Student: Which surface does this 70-residue, two-helix minibinder cover on its target, a PemK/MazF family toxin from an unclassified Corynebacterium?

Target: MRKRFGERLRGWRDGAVRAFRGPDPLDDALLQLTEQLGLAVDDEAAGTTVREAVTAARPAADVARSIVYAPDMDGHADSGEIVYAPVRLDGETEESHERAVVVIGRHRQELLGALISADERHADDHRWLYIGTGAYESGARPSWVRLDKVLIVPESGIRRSGTVLPRRRFERIAHRLRSDHGWT

Starting binder: NLEELERRQQRLARAFIRTWRRFLRRLERLYRGDADIEDFIRFLRRYRRFLRRYEEREEEIEELMEEALQ

The predicted pose of the binder on its target:
């Protein structure tokens, strides 16, 4: 149903854009809404191969360390970068799901990551910090990051998009980790 | 005060989510053939203004939070 719905919406979108041919601002708004609603088909997701899943999470205080905004574009994911990884924390299912993760540190060949979610129930949950609207996952939606637990992310299993969290948003993560979880 | 700014952010995020849900409902009605495309286009213009105002307010709050953290 989701794929069939997306196919029909793309056909409708092309027709609506054609009807709107005129001011650039309206065309831009239509494209923004399409992307913010997560209606685009992600060809990169269709190409996933065998990747090592994230199966471990640790209390943030247990892995506390110094945190510095230092996104790196030269071959290694680093603090401030948003990466994607298959996550299977429960162990109740064989299926993993690709999730967006903010890199907040590393240990050897593993990354320490904070899980991103657009579930609005997190607004009332002190374990989660609001990080603003963004296309971290499908659509540009209000999103939260979990900070009471940190994912242990195999670097070999990540997919990088080159997206970084803006410094001011990352600094709020750093502040919360320092104030509440013993990071420095 | 950082706690007050966080509460303002949450109120703003909830307003976004409510408006986003209204957009989804209108889009679904259009997909089913239950809606007039010209009415949907008028809604899109209002929704675009909402998104711009939302962005402005979100940035405003984030600037104040940045100052509070210094």
């Amino acid at each position: 149903m989701r794929k069939r719905f997306g196919e029909r919406l793309r056909g409708w979108r092309d027709g609506a854009v054609r009807a709107f041919r005129g001011p650039d601002p309206l065309d831009d708004a239509l494209l923004q809404l399409t992307e913010q609603l997560g209606l685009a088909v992600d060809d990169e997701a269709a190409g996933t191969t065998v990747r090592e899943a994230v199966t471990a999470a640790r209390p943030a205080a247990d892995v506390a360390r110094s945190i510095v905004y230092a996104p790196d574009m030269d071959g290694h994911a680093d603090s401030g970068e948003i990466v994607y990884a298959p996550v299977r924390l429960d162990g109740e299912t064989e299926e993993s799901h690709e999730r967006a993760v903010v890199v907040i540190g590393r240990h050897r060949q593993e990354l320490l990551g904070a899980l991103i979610s657009a579930d609005e129930r997190h607004a009332d949950d002190h374990r989660w910090l609001y990080i603003g609207t963004g296309a971290y996952e499908s659509g540009a939606r209000p999103s939260w990051v979990r900070l009471d637990k940190v994912l242990i992310v195999p670097e070999s299993g990540i997919r990088r998009s080159g997206t970084v969290l803006p410094r001011r948003r990352f600094e709020r993560i750093a502040h919360r980790l320092r104030s509440d979880h013993g990071w420095t | 005060n950082l706690e007050e700014l966080e509460r303002r952010q949450q109120r703003l995020a909830r307003a976004f989510i409510r408006t986003w849900r209204r957009f989804l409902r209108r889009l679904e009605r259009l997909y089913r053939g239950d809606a007039d495309i010209e009415d949907f286009i008028r809604f899109l213009r209002r929704y675009r203004r909402f998104l711009r105002r939302y962005e402005e307010r979100e940035e405003e709050i984030e600037e104040l939070m940045e100052e509070a953290l210094q």

Tutor: It covers greasy patches on the target's N-terminal helices, strands around Tyr130 and Pro142, and a helix bearing Arg168, Arg169 and Arg172. All structures and shifts in binding here are computed, with no measurement to confirm them. Each variant is compared with the reference, the best design so far.

Student: What does Glu62Gln + Glu66Arg + Leu69Glu do to the starting binder?

Tutor: It is predicted to weaken binding greatly, and no reliable pose emerges. The binder's glutamates form salt bridges with target Arg168, Arg169 and Arg172, so losing their negative charge plausibly hurts.

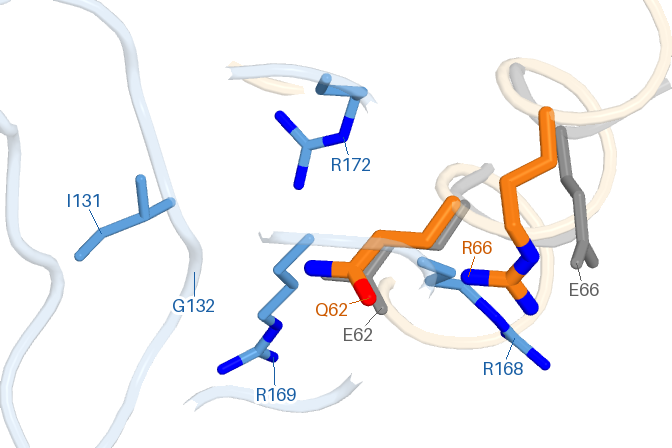
Glu62Gln and Glu66Arg overlaid near target Arg168, Arg169 and Arg172, with old side chains gray, new ones orange and target residues blue. In every panel, a dashed line is a polar contact in that particular model; a bond that most other predictions lack is treated as absent in the text.

Student: And Ile37Glu + Tyr47Phe + Glu58His?

Tutor: These are predicted to diminish binding. Binder Glu37 reaches target Trp12, and Phe47 adds target Leu26 and Ala29. However, His58 lacks the glutamate's hydrogen bonds to target Tyr130 and Thr133 and its salt bridge with Arg169, probably the greater loss.

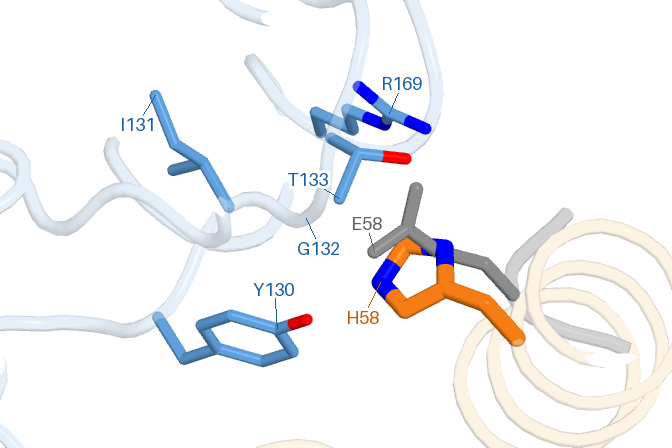
Glu58His beside target Tyr130, Thr133 and Arg169.

Student: What about Leu2Pro + Ala13Arg + Arg45Gln?

Tutor: Predicted binding weakens sharply, leaving the placement uncertain. Binder Ala13 lies against target Tyr130 and Pro142, where arginine may not fit. Leu2 and Arg45 contribute little contact, though proline could disturb the helix's start.

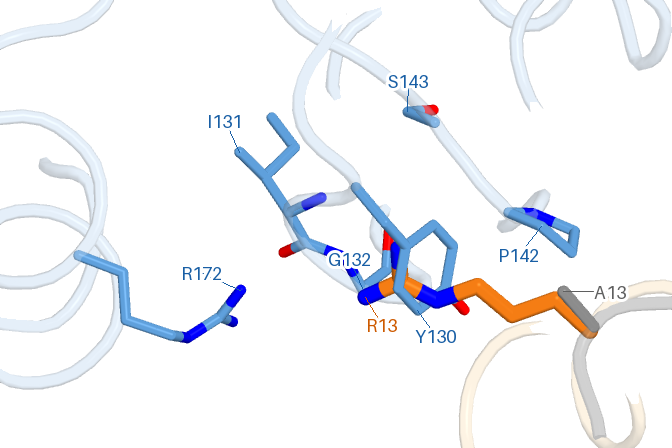
Ala13Arg overlaid near target Tyr130 and Pro142.

Student: How does Gln9Tyr + Ile37Asn fare?

Tutor: It is predicted to boost binding greatly and becomes the reference. Binder Gln9 meets only target Tyr130, whereas tyrosine also covers Ile131, Gly132 and Arg172 and hydrogen-bonds to the Gly132 backbone. Binder Asn37, at a previously unengaged position, bonds to target Gly15's backbone. A broad ring with a polar tip seems suited to the strand, but either change could contribute.

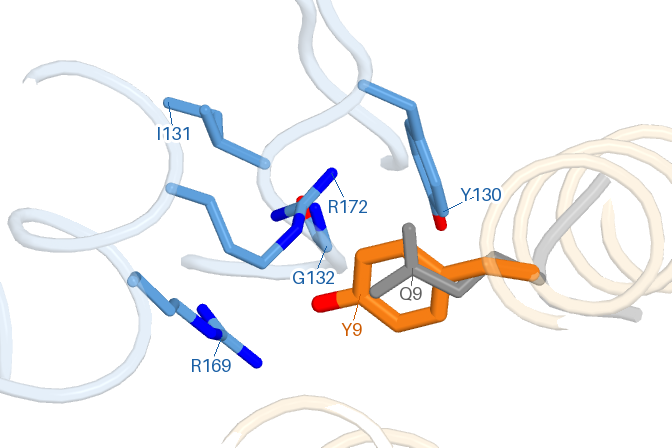
Gln9Tyr with target Tyr130, Ile131, Gly132 and Arg172.

Student: What follows from Trp20Arg + Tyr31Arg?

Tutor: The pair is predicted to weaken binding. The binder shifts, exchanging tryptophan's contacts with target Gln36 and Arg141 for a faint touch on Ala140. Arg31 abandons target Phe5 and Arg8. Both aromatic contacts thus go without compensation.

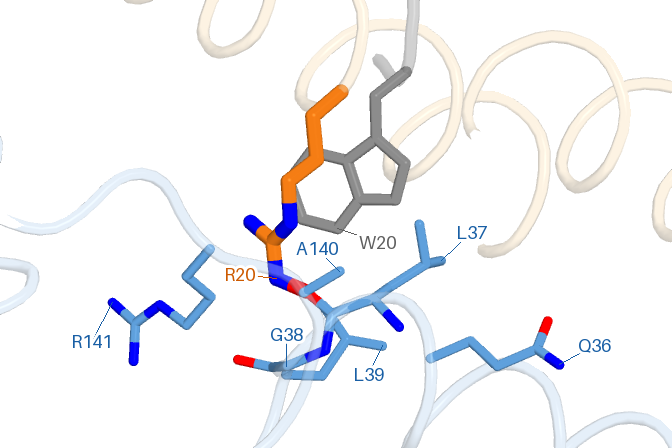
Trp20Arg near target Gln36, Ala140 and Arg141.

Student: And Tyr9Glu + Gln10Glu + Ile17Tyr?

Tutor: Binding is predicted to diminish substantially. In a shifted pose, binder Glu9 pairs with target Arg172 but releases Ile131 and Gly132, while Glu10 loses hydrogen bonds to target Ala123 and Trp144. Binder Tyr17 reaches beyond target Glu120 to bond with the Ala118 and Pro142 backbones, apparently without making up the difference.

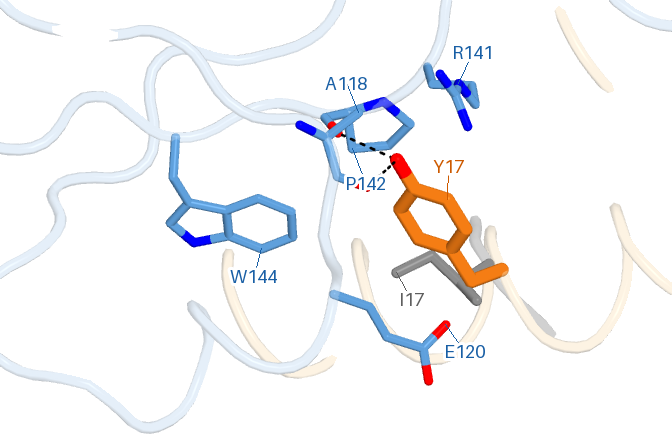
Ile17Tyr among target Ala118, Glu120, Pro142 and Trp144.

Student: What happens with Ile17His + Arg48Tyr + Leu51Tyr?

Tutor: The prediction is weakened binding. Binder His17 adds target Pro142, and Tyr51 bonds to target Ala140's backbone. Yet Tyr48 gives up arginine's salt bridge with target Asp24 and backbone bonds to Asp24 and Pro25. Binder Tyr9 also loses its backbone bond, so polar losses may outweigh the gains.

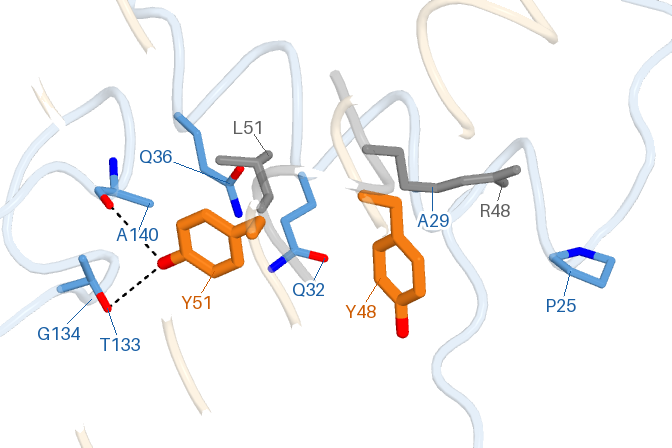
Arg48Tyr and Leu51Tyr near target Pro25, Ala29, Gln32 and Ala140.

Student: How about Glu6Phe + Gln10Phe + Ile41Tyr?

Tutor: They are predicted to weaken binding severely, with no dependable arrangement. Phenylalanine can reproduce neither binder Glu6's salt bridge with target Arg172 nor Gln10's hydrogen bonds. Tyrosine may also crowd binder Ile41's site among target Ala16, Ala19, Phe20 and Leu26.

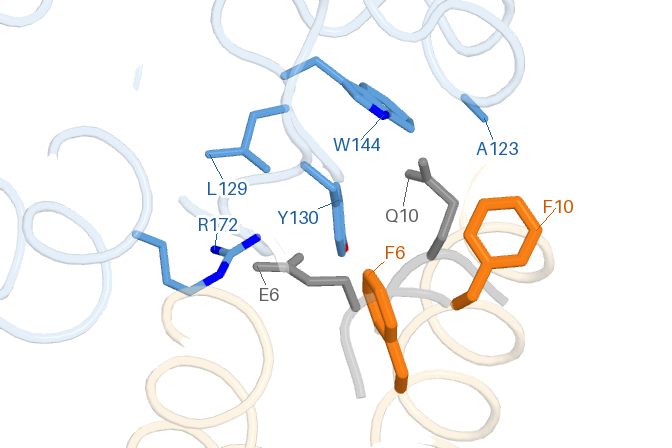
Glu6Phe and Gln10Phe overlaid near target Ala123, Trp144 and Arg172.

Student: What does Ala13Gly + Trp20Arg do?

Tutor: It is predicted to diminish binding greatly. Where alanine rests against target Tyr130 and Trp144, glycine just grazes Tyr130. The binder moves, pairing Arg20 with target Asp24, while binder Leu27, Leu30 and Tyr31 leave target Leu33, Trp12 and Phe5, respectively. That lost hydrophobic contact may be costly.

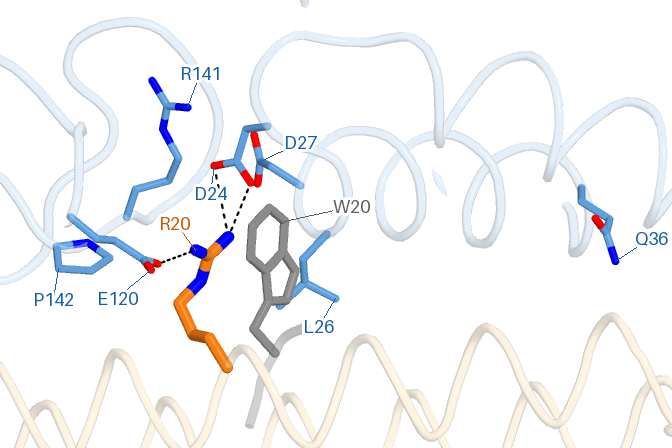
Trp20Arg with target Asp24, Leu26, Arg141 and Pro142.

Student: And Leu27Gly + Glu66Gln?

Tutor: Here binding is predicted to weaken. Binder Gln66 still meets target Arg168, but Gly27 has no side chain to cover target Phe5 and Leu33 as leucine does. Glycine may also loosen the helix.

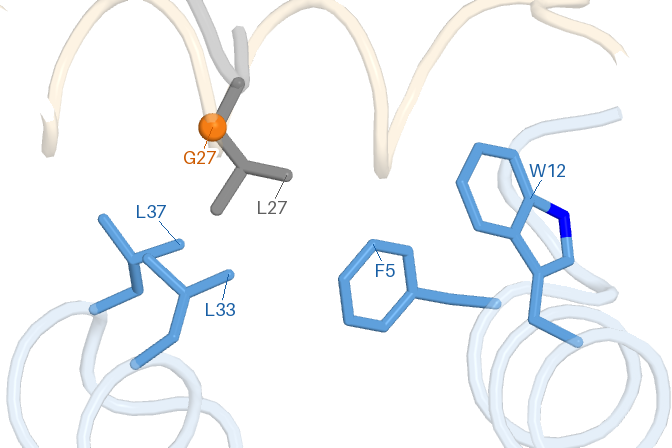
Leu27Gly near target Phe5, Leu33 and Leu37.

Student: What about Leu30Arg + Asp34Tyr?

Tutor: Predicted binding diminishes drastically, and the pose is unresolved. The changes remove binder Leu30's greasy contact with target Trp12 and loop residue Asp34's salt bridge with target Arg8. Adding positive charge nearby could compound those losses.

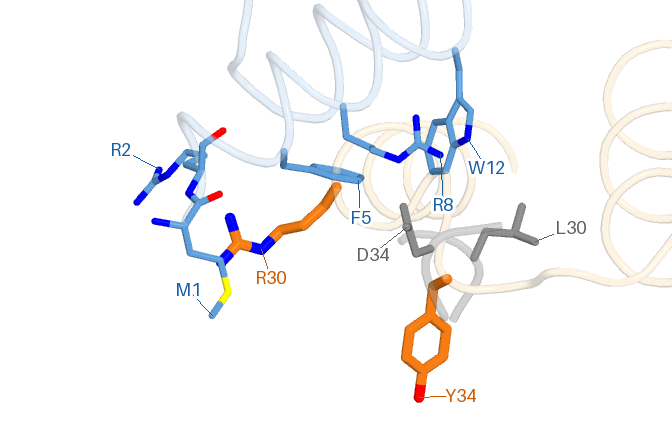
Leu30Arg and Asp34Tyr overlaid near target Arg8 and Trp12.

Student: How does Trp20Arg + Ile41Ala turn out?

Tutor: It is predicted to weaken binding. In a shifted pose, binder Arg20 forms salt bridges with target Asp24 and Glu120. Alanine, however, leaves isoleucine's hydrophobic site and only brushes target Leu37, while binder Gln10 and Ala13 lose bonding or contact with target Trp144. The new charge pairs seem insufficient.

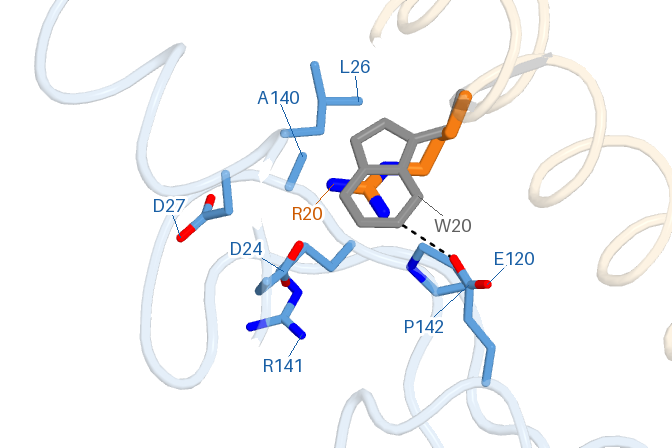
Trp20Arg near target Asp24, Glu120 and Pro142, with the old binder overlaid on the new pose.

Student: And Asp36Tyr + Glu58Tyr?

Tutor: Binding is predicted to weaken greatly, without a trustworthy pose. Binder Asp36 scarcely reaches target Trp12, so losing Glu58's polar network is the likelier cause. Both histidine and tyrosine there accompany setbacks, though neither appears alone.

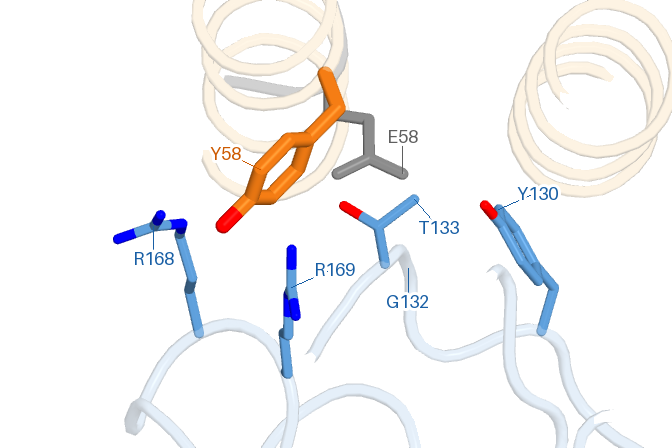
Glu58Tyr overlaid near target Tyr130, Thr133 and Arg169.

Student: What comes of Leu27Val + Met65Ser + Glu66Lys?

Tutor: These are predicted to diminish binding severely, and the binder has no clear placement. Valine shortens the reach toward target Phe5 and Leu33, serine removes methionine's bulk against target Arg172, and lysine may repel target Arg168. Their effects cannot be separated.

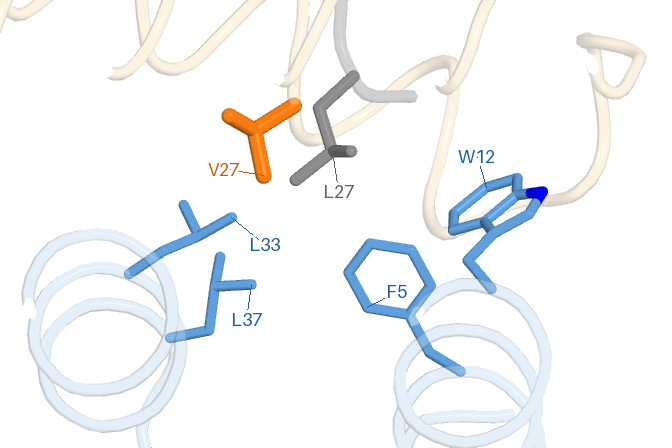
Leu27Val overlaid near target Phe5 and Leu33.

Student: And Glu6Ile + Tyr47Glu?

Tutor: Predicted binding weakens steeply, with the pose in doubt. Isoleucine cannot form the salt bridge with target Arg172. Binder Tyr47 lies against target Leu33 and bonds to Gln36, and a charge probably suits that greasy neighbour poorly.

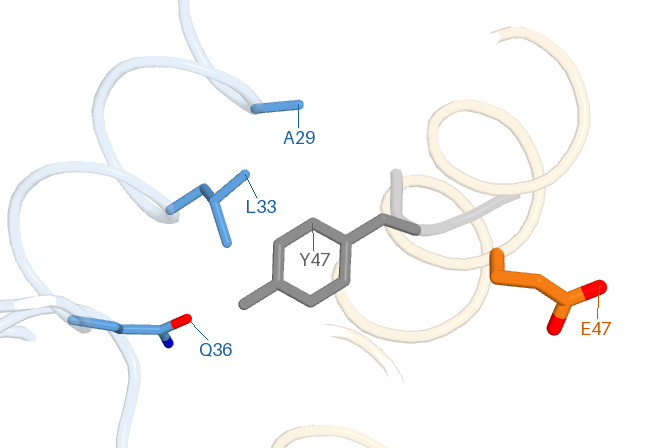
Tyr47Glu overlaid near target Ala29, Leu33 and Gln36.

Student: What about Ala13Gly + Trp20Arg + Phe50Ala?

Tutor: This is predicted to strengthen binding and becomes the reference. The binder shifts, and Arg20 forms salt bridges with target Asp24 and Asp27, bonds to Ala140's backbone and keeps tryptophan's contact with Arg141. Binder Gly13 only skims target Tyr130 and Pro142.

Phe50Ala alone separates this from the much poorer Ala13Gly + Trp20Arg variant, so it makes the difference in this background. Neither side chain at binder position 50 steadily touches the target, so its contacts offer no explanation. Perhaps less bulk lets the helices settle differently.

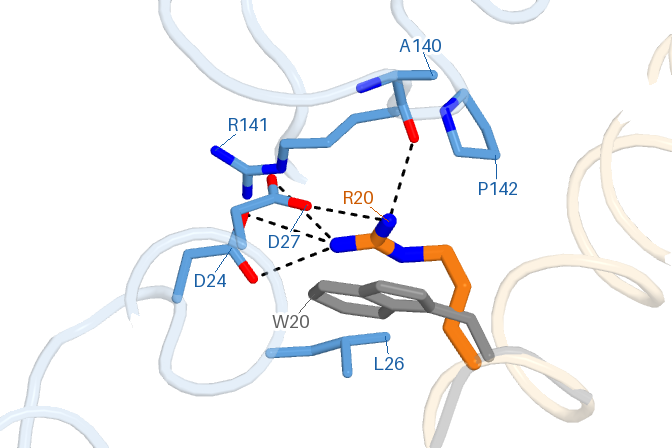
Trp20Arg near target Asp24, Asp27, Ala140 and Arg141, with the old binder overlaid on the new pose.

Student: How does Tyr31Phe + Ala35Leu + Leu69Asn fare?

Tutor: It is predicted to diminish binding greatly. Binder Phe31 keeps target Ala16 and Phe20 but loses tyrosine's contacts with Trp12 and Arg13. The binder's loop loses its backbone bond from position 35 to target Arg13, while Asn69 still meets target His175. Loosening around the loop may be responsible, although binder Tyr9's backbone bond also disappears.

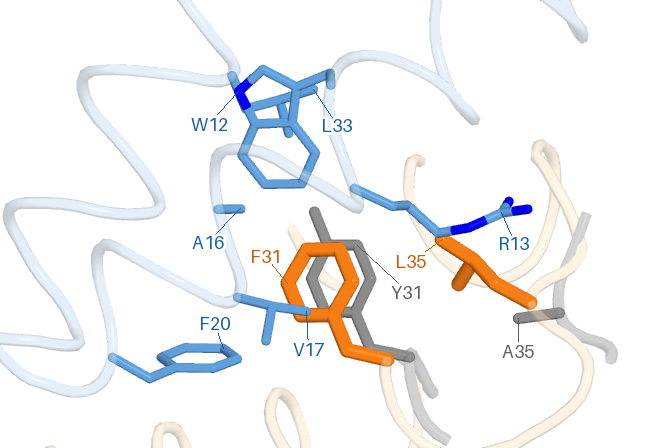
Tyr31Phe and Ala35Leu near target Trp12, Arg13, Ala16 and Phe20.

Student: And Gln10Arg + Glu28Asp?

Tutor: Predicted binding is essentially unchanged, so the reference stays. Binder Arg10 loses glutamine's bonds to target Ala123 and Trp144 and approaches the like-charged Arg176, while Asp28 leaves target Phe20. Gains elsewhere, including binder Arg14 bonding to target Ala123's backbone, may compensate.

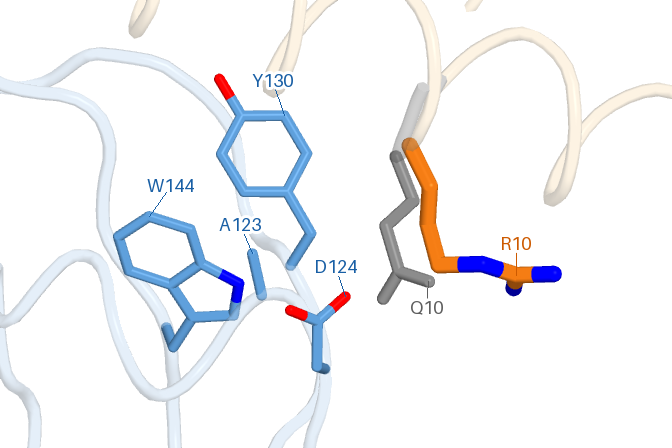
Gln10Arg near target Ala123, Tyr130 and Trp144.

Student: Which design is best overall?

Tutor: The one carrying Gln9Tyr + Ala13Gly + Trp20Arg + Ile37Asn + Phe50Ala. Its interface is confidently modelled, and it is predicted to bind far more strongly than the start.

Final binder: NLEELERRYQRLGRAFIRTRRRFLRRLERLYRGDADNEDFIRFLRRYRRALRRYEEREEEIEELMEEALQ

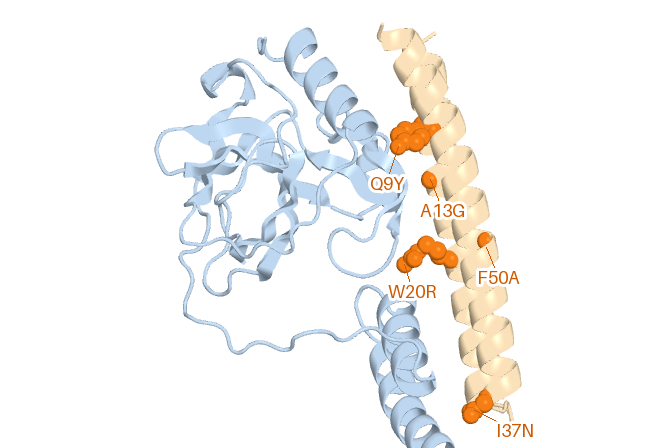
The final complex, with the target pale blue, the binder pale orange and side chains differing from the start as orange spheres.

Student: So what does this target want from a binder?

Tutor: The predictions favor acidic side chains at binder positions 6, 58, 62 and 66, facing the target's arginines, with Glu58 also bonding to target Tyr130 and Thr133. They favor tyrosine at binder position 9 along that strand, and Tyr31 with Ala35 beside target Arg13. Binder Leu24, Leu27, Phe40, Ile41 and Tyr47 supply hydrophobic cover for the N-terminal helices. Binder Arg20 suits target Asp24 and Asp27, but comes out ahead only alongside Gly13 and Ala50.

Since the changes come in groups, the cautions are inferences: avoid positive charge facing the arginine cluster, bulk at binder position 13, and shrinking or charging the hydrophobic contacts at 27, 41 and 47.